# Shaping a nanobody against a PIN domain protein

The target is a PIN domain protein from the Bacteroidota/Chlorobiota group, possibly one domain of a longer chain.

Target sequence: MIVVDTNVICNLYFPSNQTEAVEKVYKKMPLWAVPFLWRSEFRNAATLYFRRGILTLDAVKDATARAEEFLWGYEEMIESDEVFELVKKSTCSASDCEFVALAMRLSTKLITYDKKLSGSFLRWRYIRISS

Starting nanobody (VHH): QVQLVESGGGVVQAGGSLRLSCAASGSTYYIFEMAWYRQAPGNVRRLVAAITGPFGTTNYEDSVRGRFTISRDNAENTVSLQMNSLKPEDTAIYYCNVLAVSRDDNDYVTSWGQGTQVTVSS

Predicted complex (target, then binder):
């Protein structure tokens, strides 16, 4: 089981030049965990694909439902104390710290695009996807 | 840009089968979704089936569910539509469609094939 940031999920369910790279991660490590925050971030990305005219509203609703079904039972609530312990140790956003906190709780890797996040927690287990 | 070549149409009796094929070319593009649409005379072009993303998630029009099967060969960027238990109302021009993204600059492209005729006689 690995933790992924929301952009990794978006690049799997929406068209992107990163989709192939994310597909390889999924095939190797098919069990993903996320903070519940991912739902709000994913819907924001879905809205962008709709408003840019890349996907229809029905297409983004379907992708959202499939992503929610895929992650069902692997979504976790992150406590404020967990977040602020990591905020104290870094310059990363509270949102980013939720993903790090979950990866630490599960003693696993975080898959992310965020260079600042991986650099801020250098001794933690990160796989940065480069473009 | 993505070039599409369709094949496999023709004339068949009701209850018969046909297999449509569509090959996509364009090495600088990632083909995210491949789909089949159809257009009967006097009607608008409508989605028949799509296969989406790396999981190969399929979506079918209700009237073809259980009779048609969409499949994709990623090595050859080819989509197929296996059409079984054909009915006269399946008579239409069938069009291949793709949603692709440029590997270099993340620009999006939709492309259409030329269409292939399917005629189902009673």
């Amino acid at each position: 089981m690995i933790v992924v940031d929301t952009n990794v999920i978006c690049n799997l369910y929406f068209p992107s030049n990163q989709t192939e790279a994310v597909e390889k991660v999924y095939k190797k490590m098919p069990l993903w965990a996320v903070p519940f925050l991912w739902r709000s971030e994913f819907r924001n990305a879905a809205t962008l694909y709709f408003r840019r005219g890349i996907l229809t509203l029905d297409a983004v609703k379907d992708a959202t439902a499939r992503a929610e079904e895929f992650l069902w039972g692997y979504e976790e609530m992150i406590e404020s104390d967990e977040v602020f312990e990591l905020v104290k140790k870094s310059t990363c956003s509270a949102s980013d710290c939720e993903f790090v906190a979950l990866a630490m709780r599960l003693s696993t890797k975080l898959i992310t695009y965020d260079k600042k996040l991986s650099g801020s927690f250098l001794r933690w287990r990160y796989i940065r996807i480069s473009s | 840009q993505v070039q599409l070549v369709e094949s496999g149409g023709g004339v068949v009796q009701a209850g018969g089968s046909l297999r449509l094929s569509c090959a996509a070319s364009g090495s600088t593009y990632y083909i995210f979704e491949m789909a089949w649409y159809r257009q009967a005379p006097g009607n608008v072009r409508r989605l028949v089936a799509a296969i989406t993303g790396p999981f190969g998630t399929t979506n079918y029009e209700d009237s073809v569910r259980g009779r048609f099967t969409i499949s994709r060969d990623n090595a050859e960027n080819t989509v197929s539509l296996q059409m079984n238990s054909l009915k006269p109302e399946d008579t239409a021009i069938y069009y291949c469609n793709v949603l692709a993204v440029s590997r270099d600059d993340n620009d999006y492209v939709t492309s259409w094939g030329q269409g292939t005729q399917v005629t189902v006689s009673s």

The site includes a target loop, Phe14 to Asn17, and the helices around it. Numbering is sequential along each chain, without an antibody scheme. All structures and binding effects here are computed, and only experiments could confirm them. Each variant is made from the best design so far, called the template, and compared with it.

## The three binding loops

The binder's Tyr30, in CDR1, rests against target Thr19 and Glu20. Where does Y30I fall in predicted binding: stronger, weaker or unchanged?

Result: Much weaker, so the template stays. The variant has no reliable modelled pose. Branched isoleucine probably cannot replace the ring's broad, flat surface.

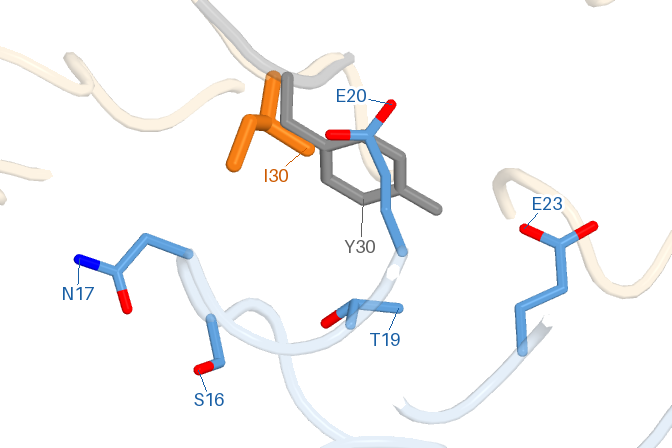
Y30I overlaid on the template's pose near target Thr19, Glu20 and Glu23, with the old side chain gray, the new one orange and target residues blue. Only one of the repeated predictions is pictured each time, with dashes for its possible hydrogen bonds; a bond that most other predictions lack is treated as absent in the text.

In CDR2, the binder's Phe55 contacts target Leu12, Tyr13 and Tyr26. Is F55L a predicted improvement or a regression?

Result: A large improvement, and it becomes the template. Leucine keeps Tyr13 and Tyr26 but leaves Leu12, while binder Arg103 gains packing against its salt-bridge partner, target Glu20. A smaller hydrophobic side chain may seat more easily between the tyrosines.

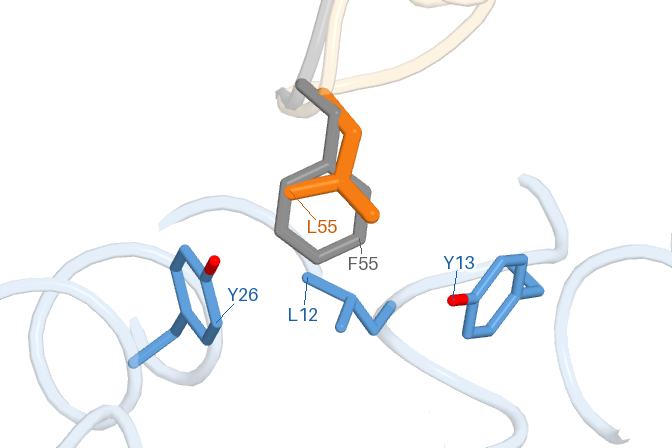
F55L beside target Leu12, Tyr13 and Tyr26.

The binder's Asp105, in CDR3, only grazes target Asn17. Can you tell whether D105S improves predicted binding?

Result: No, it declines, and the edit is dropped. Serine also grazes Asn17. Binder Val101 gains contact with Asn17, but binder Pro54 and Arg103 lose their packing against target Leu12 and Glu20, respectively. Aspartate may help position the loop.

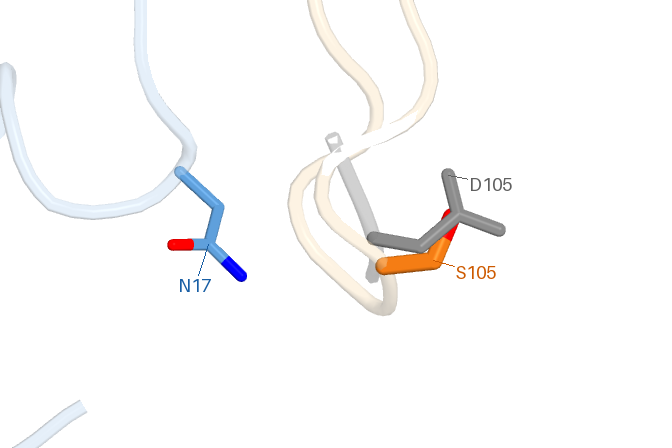
D105S beside target Asn17.

Binder Tyr30 still lies against target Thr19 and Glu20. Is the Y30K variant predicted to be a stronger binder, a weaker one or unchanged?

Result: A far weaker one, and it is set aside. No dependable pose emerges. Although lysine could in principle pair with Glu20, the ring's packing seems to matter more.

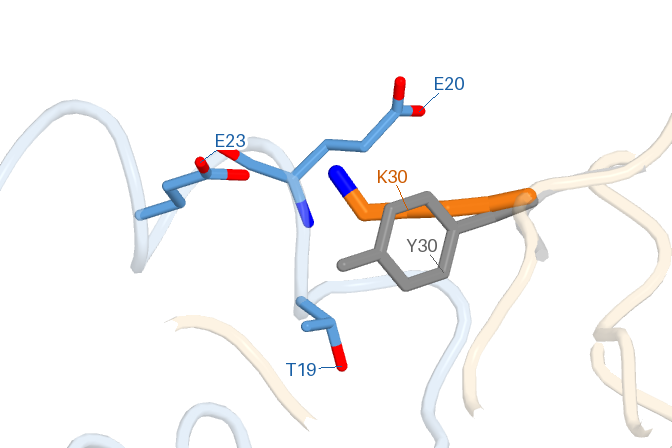
Y30K overlaid on the template's pose near target Thr19, Glu20 and Glu23.

## CDR2 against the helices

The binder's Thr57 touches target Arg66. In modelled binding, is T57W an improvement or a regression?

Result: An improvement, carried forward. Tryptophan keeps Arg66, reaches target Tyr13 and hydrogen-bonds to target Asp62. Its large ring plausibly spans a gap that threonine cannot.

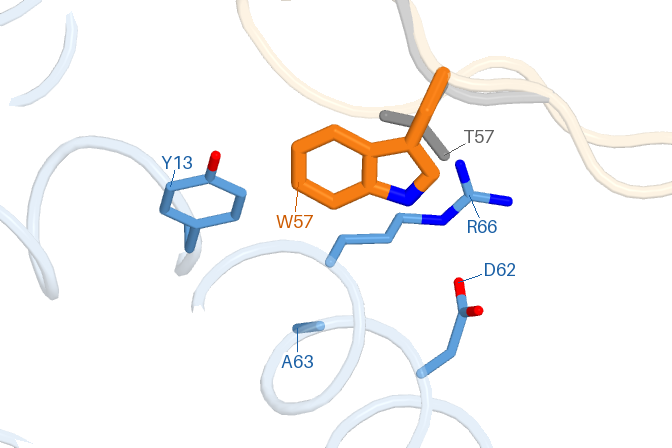
T57W among target Tyr13, Asp62, Ala63 and Arg66.

Binder Trp57 now engages target Tyr13, Asp62 and Arg66. Would you expect W57G to improve binding?

Result: No, predicted binding declines sharply, so tryptophan stays. Glycine makes no lasting contact, and binder Asn59 loses its hydrogen bonds to Asp62 and Arg66. The ring probably steadies this whole edge.

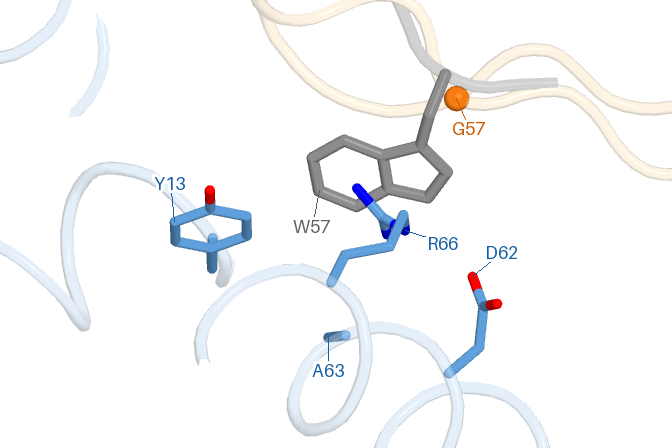
W57G near target Tyr13, Asp62, Ala63 and Arg66.

In the template, the binder's Pro54 sits against target Leu12, Thr19 and Glu23. Which bin suits P54S: stronger predicted binding, weaker or no change?

Result: Weaker, so proline remains. Serine touches only Glu23, forming a hydrogen bond. Binder Tyr30 also bonds to Glu23 and binder Asn106 meets target Ser16, but Trp57 loses its bond to Asp62. The new polar contacts apparently cannot repay the loss of proline's packing and rigidity.

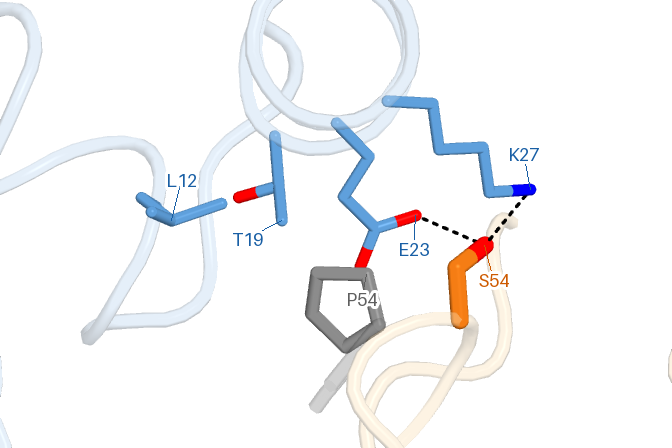
P54S near target Leu12, Thr19, Glu23 and Lys27.

## The target loop and the interface rim

The binder's Ser102, in CDR3, just brushes target Asn17. Does S102Y represent a computed improvement or a regression?

Result: A severe regression, and it is discarded. The complex cannot be modelled with confidence. A bulky ring might disturb CDR3, though the contacts do not establish this.

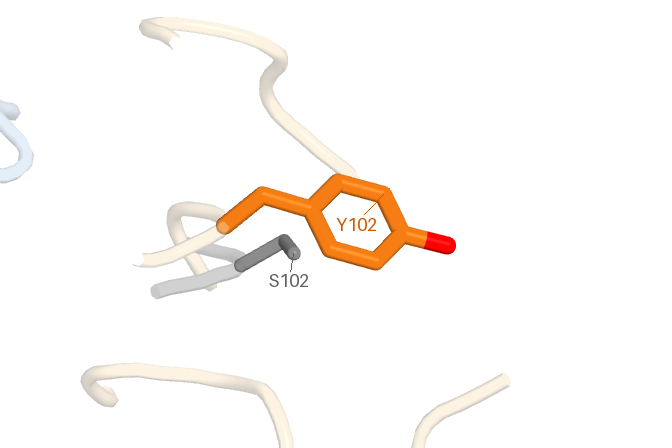
S102Y, with no target residue close enough to be drawn.

In CDR1, the binder's Phe32 nestles against target Tyr13, Phe14, Pro15 and Thr19. Can you say whether F32W improves predicted binding?

Result: Yes, it does, giving a new template. Tryptophan keeps those partners and adds target Leu12, probably filling this largely hydrophobic patch more fully. The gain comes despite binder Pro54 leaving Leu12, binder Leu55 leaving Tyr13, and Trp57 losing its bond to Asp62.

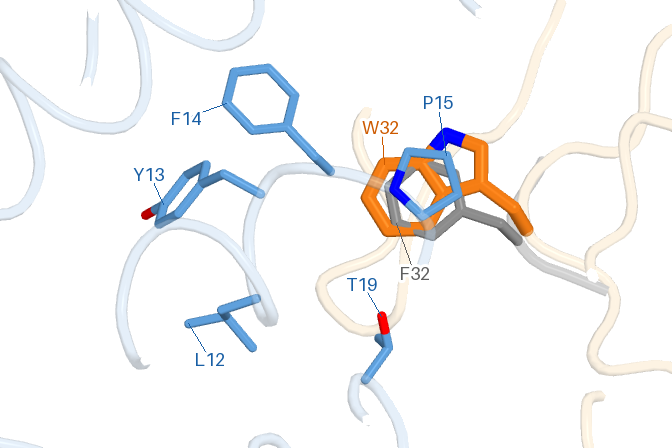
F32W among target Leu12, Tyr13, Phe14, Pro15 and Thr19.

The binder's Thr58, in CDR2, has only glancing contact with target Arg66. Is predicted binding with T58L stronger, weaker or unchanged?

Result: Essentially unchanged, so the template stands. Leucine is equally peripheral and seems to find no surface to bury.

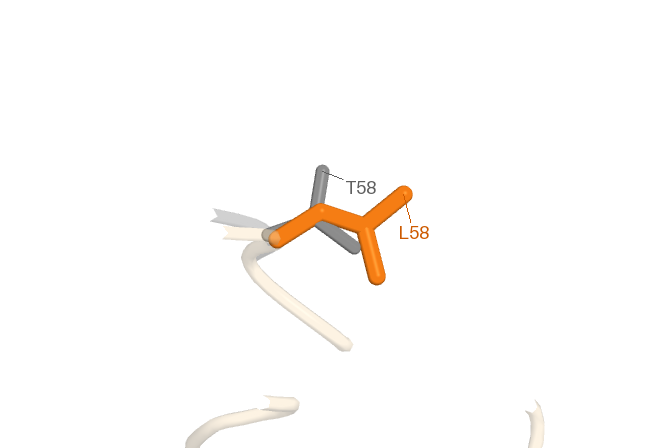
T58L, with no target residue near enough to be shown.

Binder Trp32 covers target Leu12 through Pro15, plus Thr19. For expected binding, is W32Y an improvement or a regression?

Result: A regression, so tryptophan is kept. Tyrosine hydrogen-bonds to the Tyr13 backbone and retains Tyr13, Phe14 and Pro15, but loses Leu12 and Thr19. Broad coverage appears more valuable than the added bond.

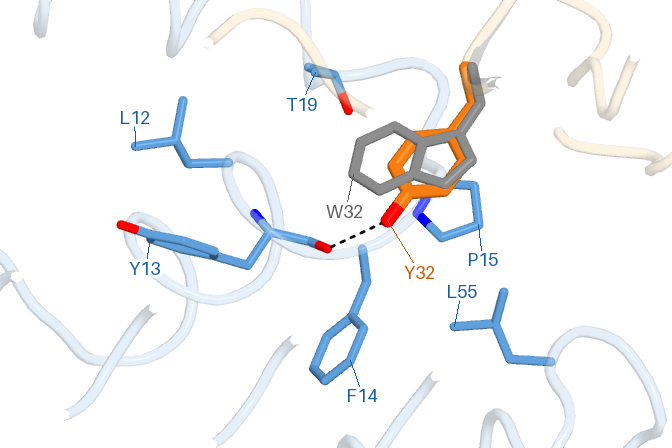
W32Y near target Leu12, Tyr13, Phe14, Pro15, Thr19 and Leu55.

The binder's Tyr108, in CDR3, lies against target Pro15 and Ile54 and hydrogen-bonds to the Pro15 backbone. Could you tell whether Y108F has improved predicted binding?

Result: No, it is on a par, and tyrosine stays. Phenylalanine loses the bond but contacts Pro15, Ile54 and target Tyr49. The ring likely does most of the work.

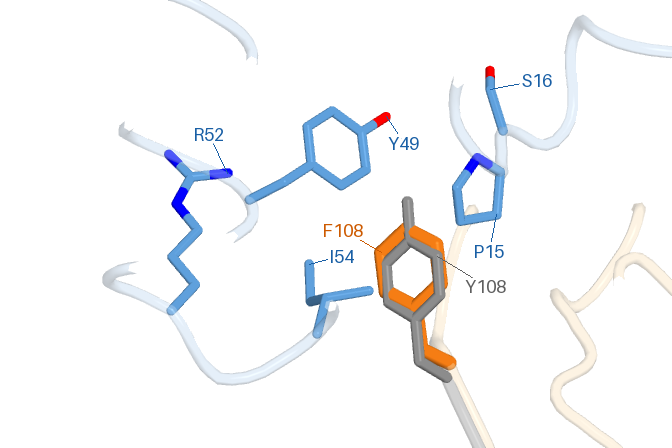
Y108F near target Pro15, Ser16, Tyr49, Arg52 and Ile54.

## Where CDR1 and CDR2 meet the target

Binder Trp32 remains against target Leu12 through Pro15 and Thr19. Where does W32K belong: stronger predicted binder, weaker or no change?

Result: A much weaker binder, and it is not adopted. No credible pose is found. A flexible, charged side chain probably suits this hydrophobic patch poorly.

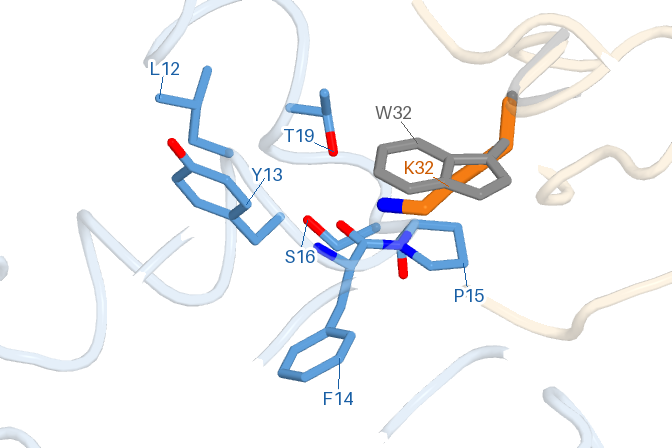
W32K overlaid on the template's pose near target Leu12 through Ser16 and Thr19.

The binder's Gly56, in CDR2, has no persistent target contact. Is G56S modelled as an improvement or a regression?

Result: Neither; it performs on par, and glycine is retained. Serine also stays clear of the target, though binder Leu55 regains Tyr13. The loop seems to have room for a small side chain.

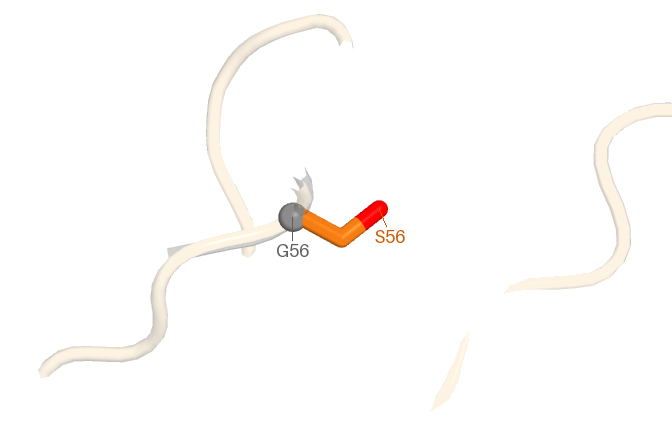
G56S, with no target residue within drawing distance.

Binder Tyr30 leans on target Thr19 and Glu20. Would you say Y30N improves predicted binding?

Result: No, it declines, and the template is unchanged. Asparagine only skims target Asn17 and Glu20. Like isoleucine and lysine, it lacks the aromatic face that seems to suit this spot, although its penalty is milder.

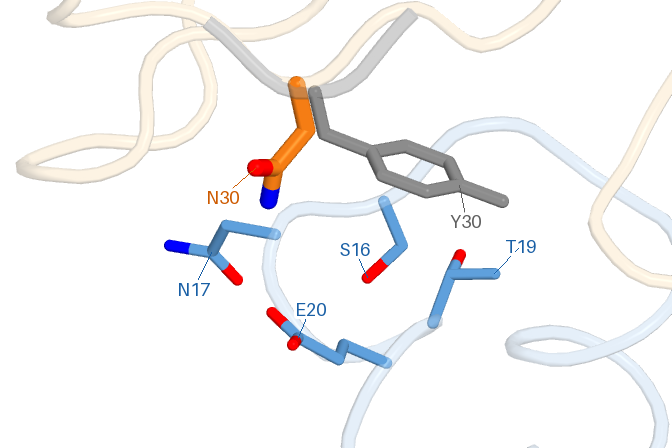
Y30N near target Ser16, Asn17, Thr19 and Glu20.

## The whole interface

The best design carries F55L, T57W and F32W. Its interface is modelled with confidence, and it is predicted to bind far better than the starting nanobody.

Final sequence: QVQLVESGGGVVQAGGSLRLSCAASGSTYYIWEMAWYRQAPGNVRRLVAAITGPLGWTNYEDSVRGRFTISRDNAENTVSLQMNSLKPEDTAIYYCNVLAVSRDDNDYVTSWGQGTQVTVSS

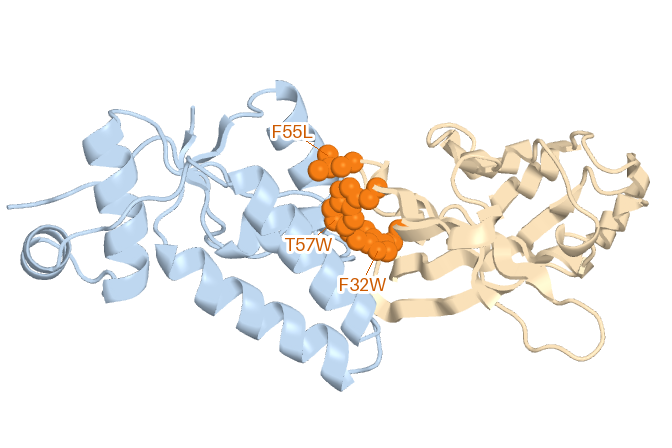
The final complex, with the target pale blue, the binder pale orange and side chains that differ from the start as orange spheres.

## What this target wants

The predictions favor broad aromatic surfaces in CDR1: Tyr30 against target Thr19 and Glu20, and Trp32 across target Leu12 through Pro15 and Thr19. In CDR2 they favor rigid Pro54 against target Thr19 and Glu23, compact hydrophobic Leu55 against target Leu12 and Tyr26, and large Trp57 against target Tyr13, Ala63 and Arg66.

In CDR3, either tyrosine or phenylalanine serves at 108, beside target Pro15 and Ile54. Binder Val101 contacts target Ser16, Arg103 forms a salt bridge with target Glu20, and Asn106 bonds to the target's Asn17 backbone, though these positions are untested. Binder positions 56 and 58 tolerate the edits tried, without gain.

The predictions argue against losing the rings at binder positions 30, 32 and 57, or trading packing for a hydrogen bond at 32 or 54. They also disfavor tyrosine at 102 and serine at 105, even though the original residues there hardly reach the target.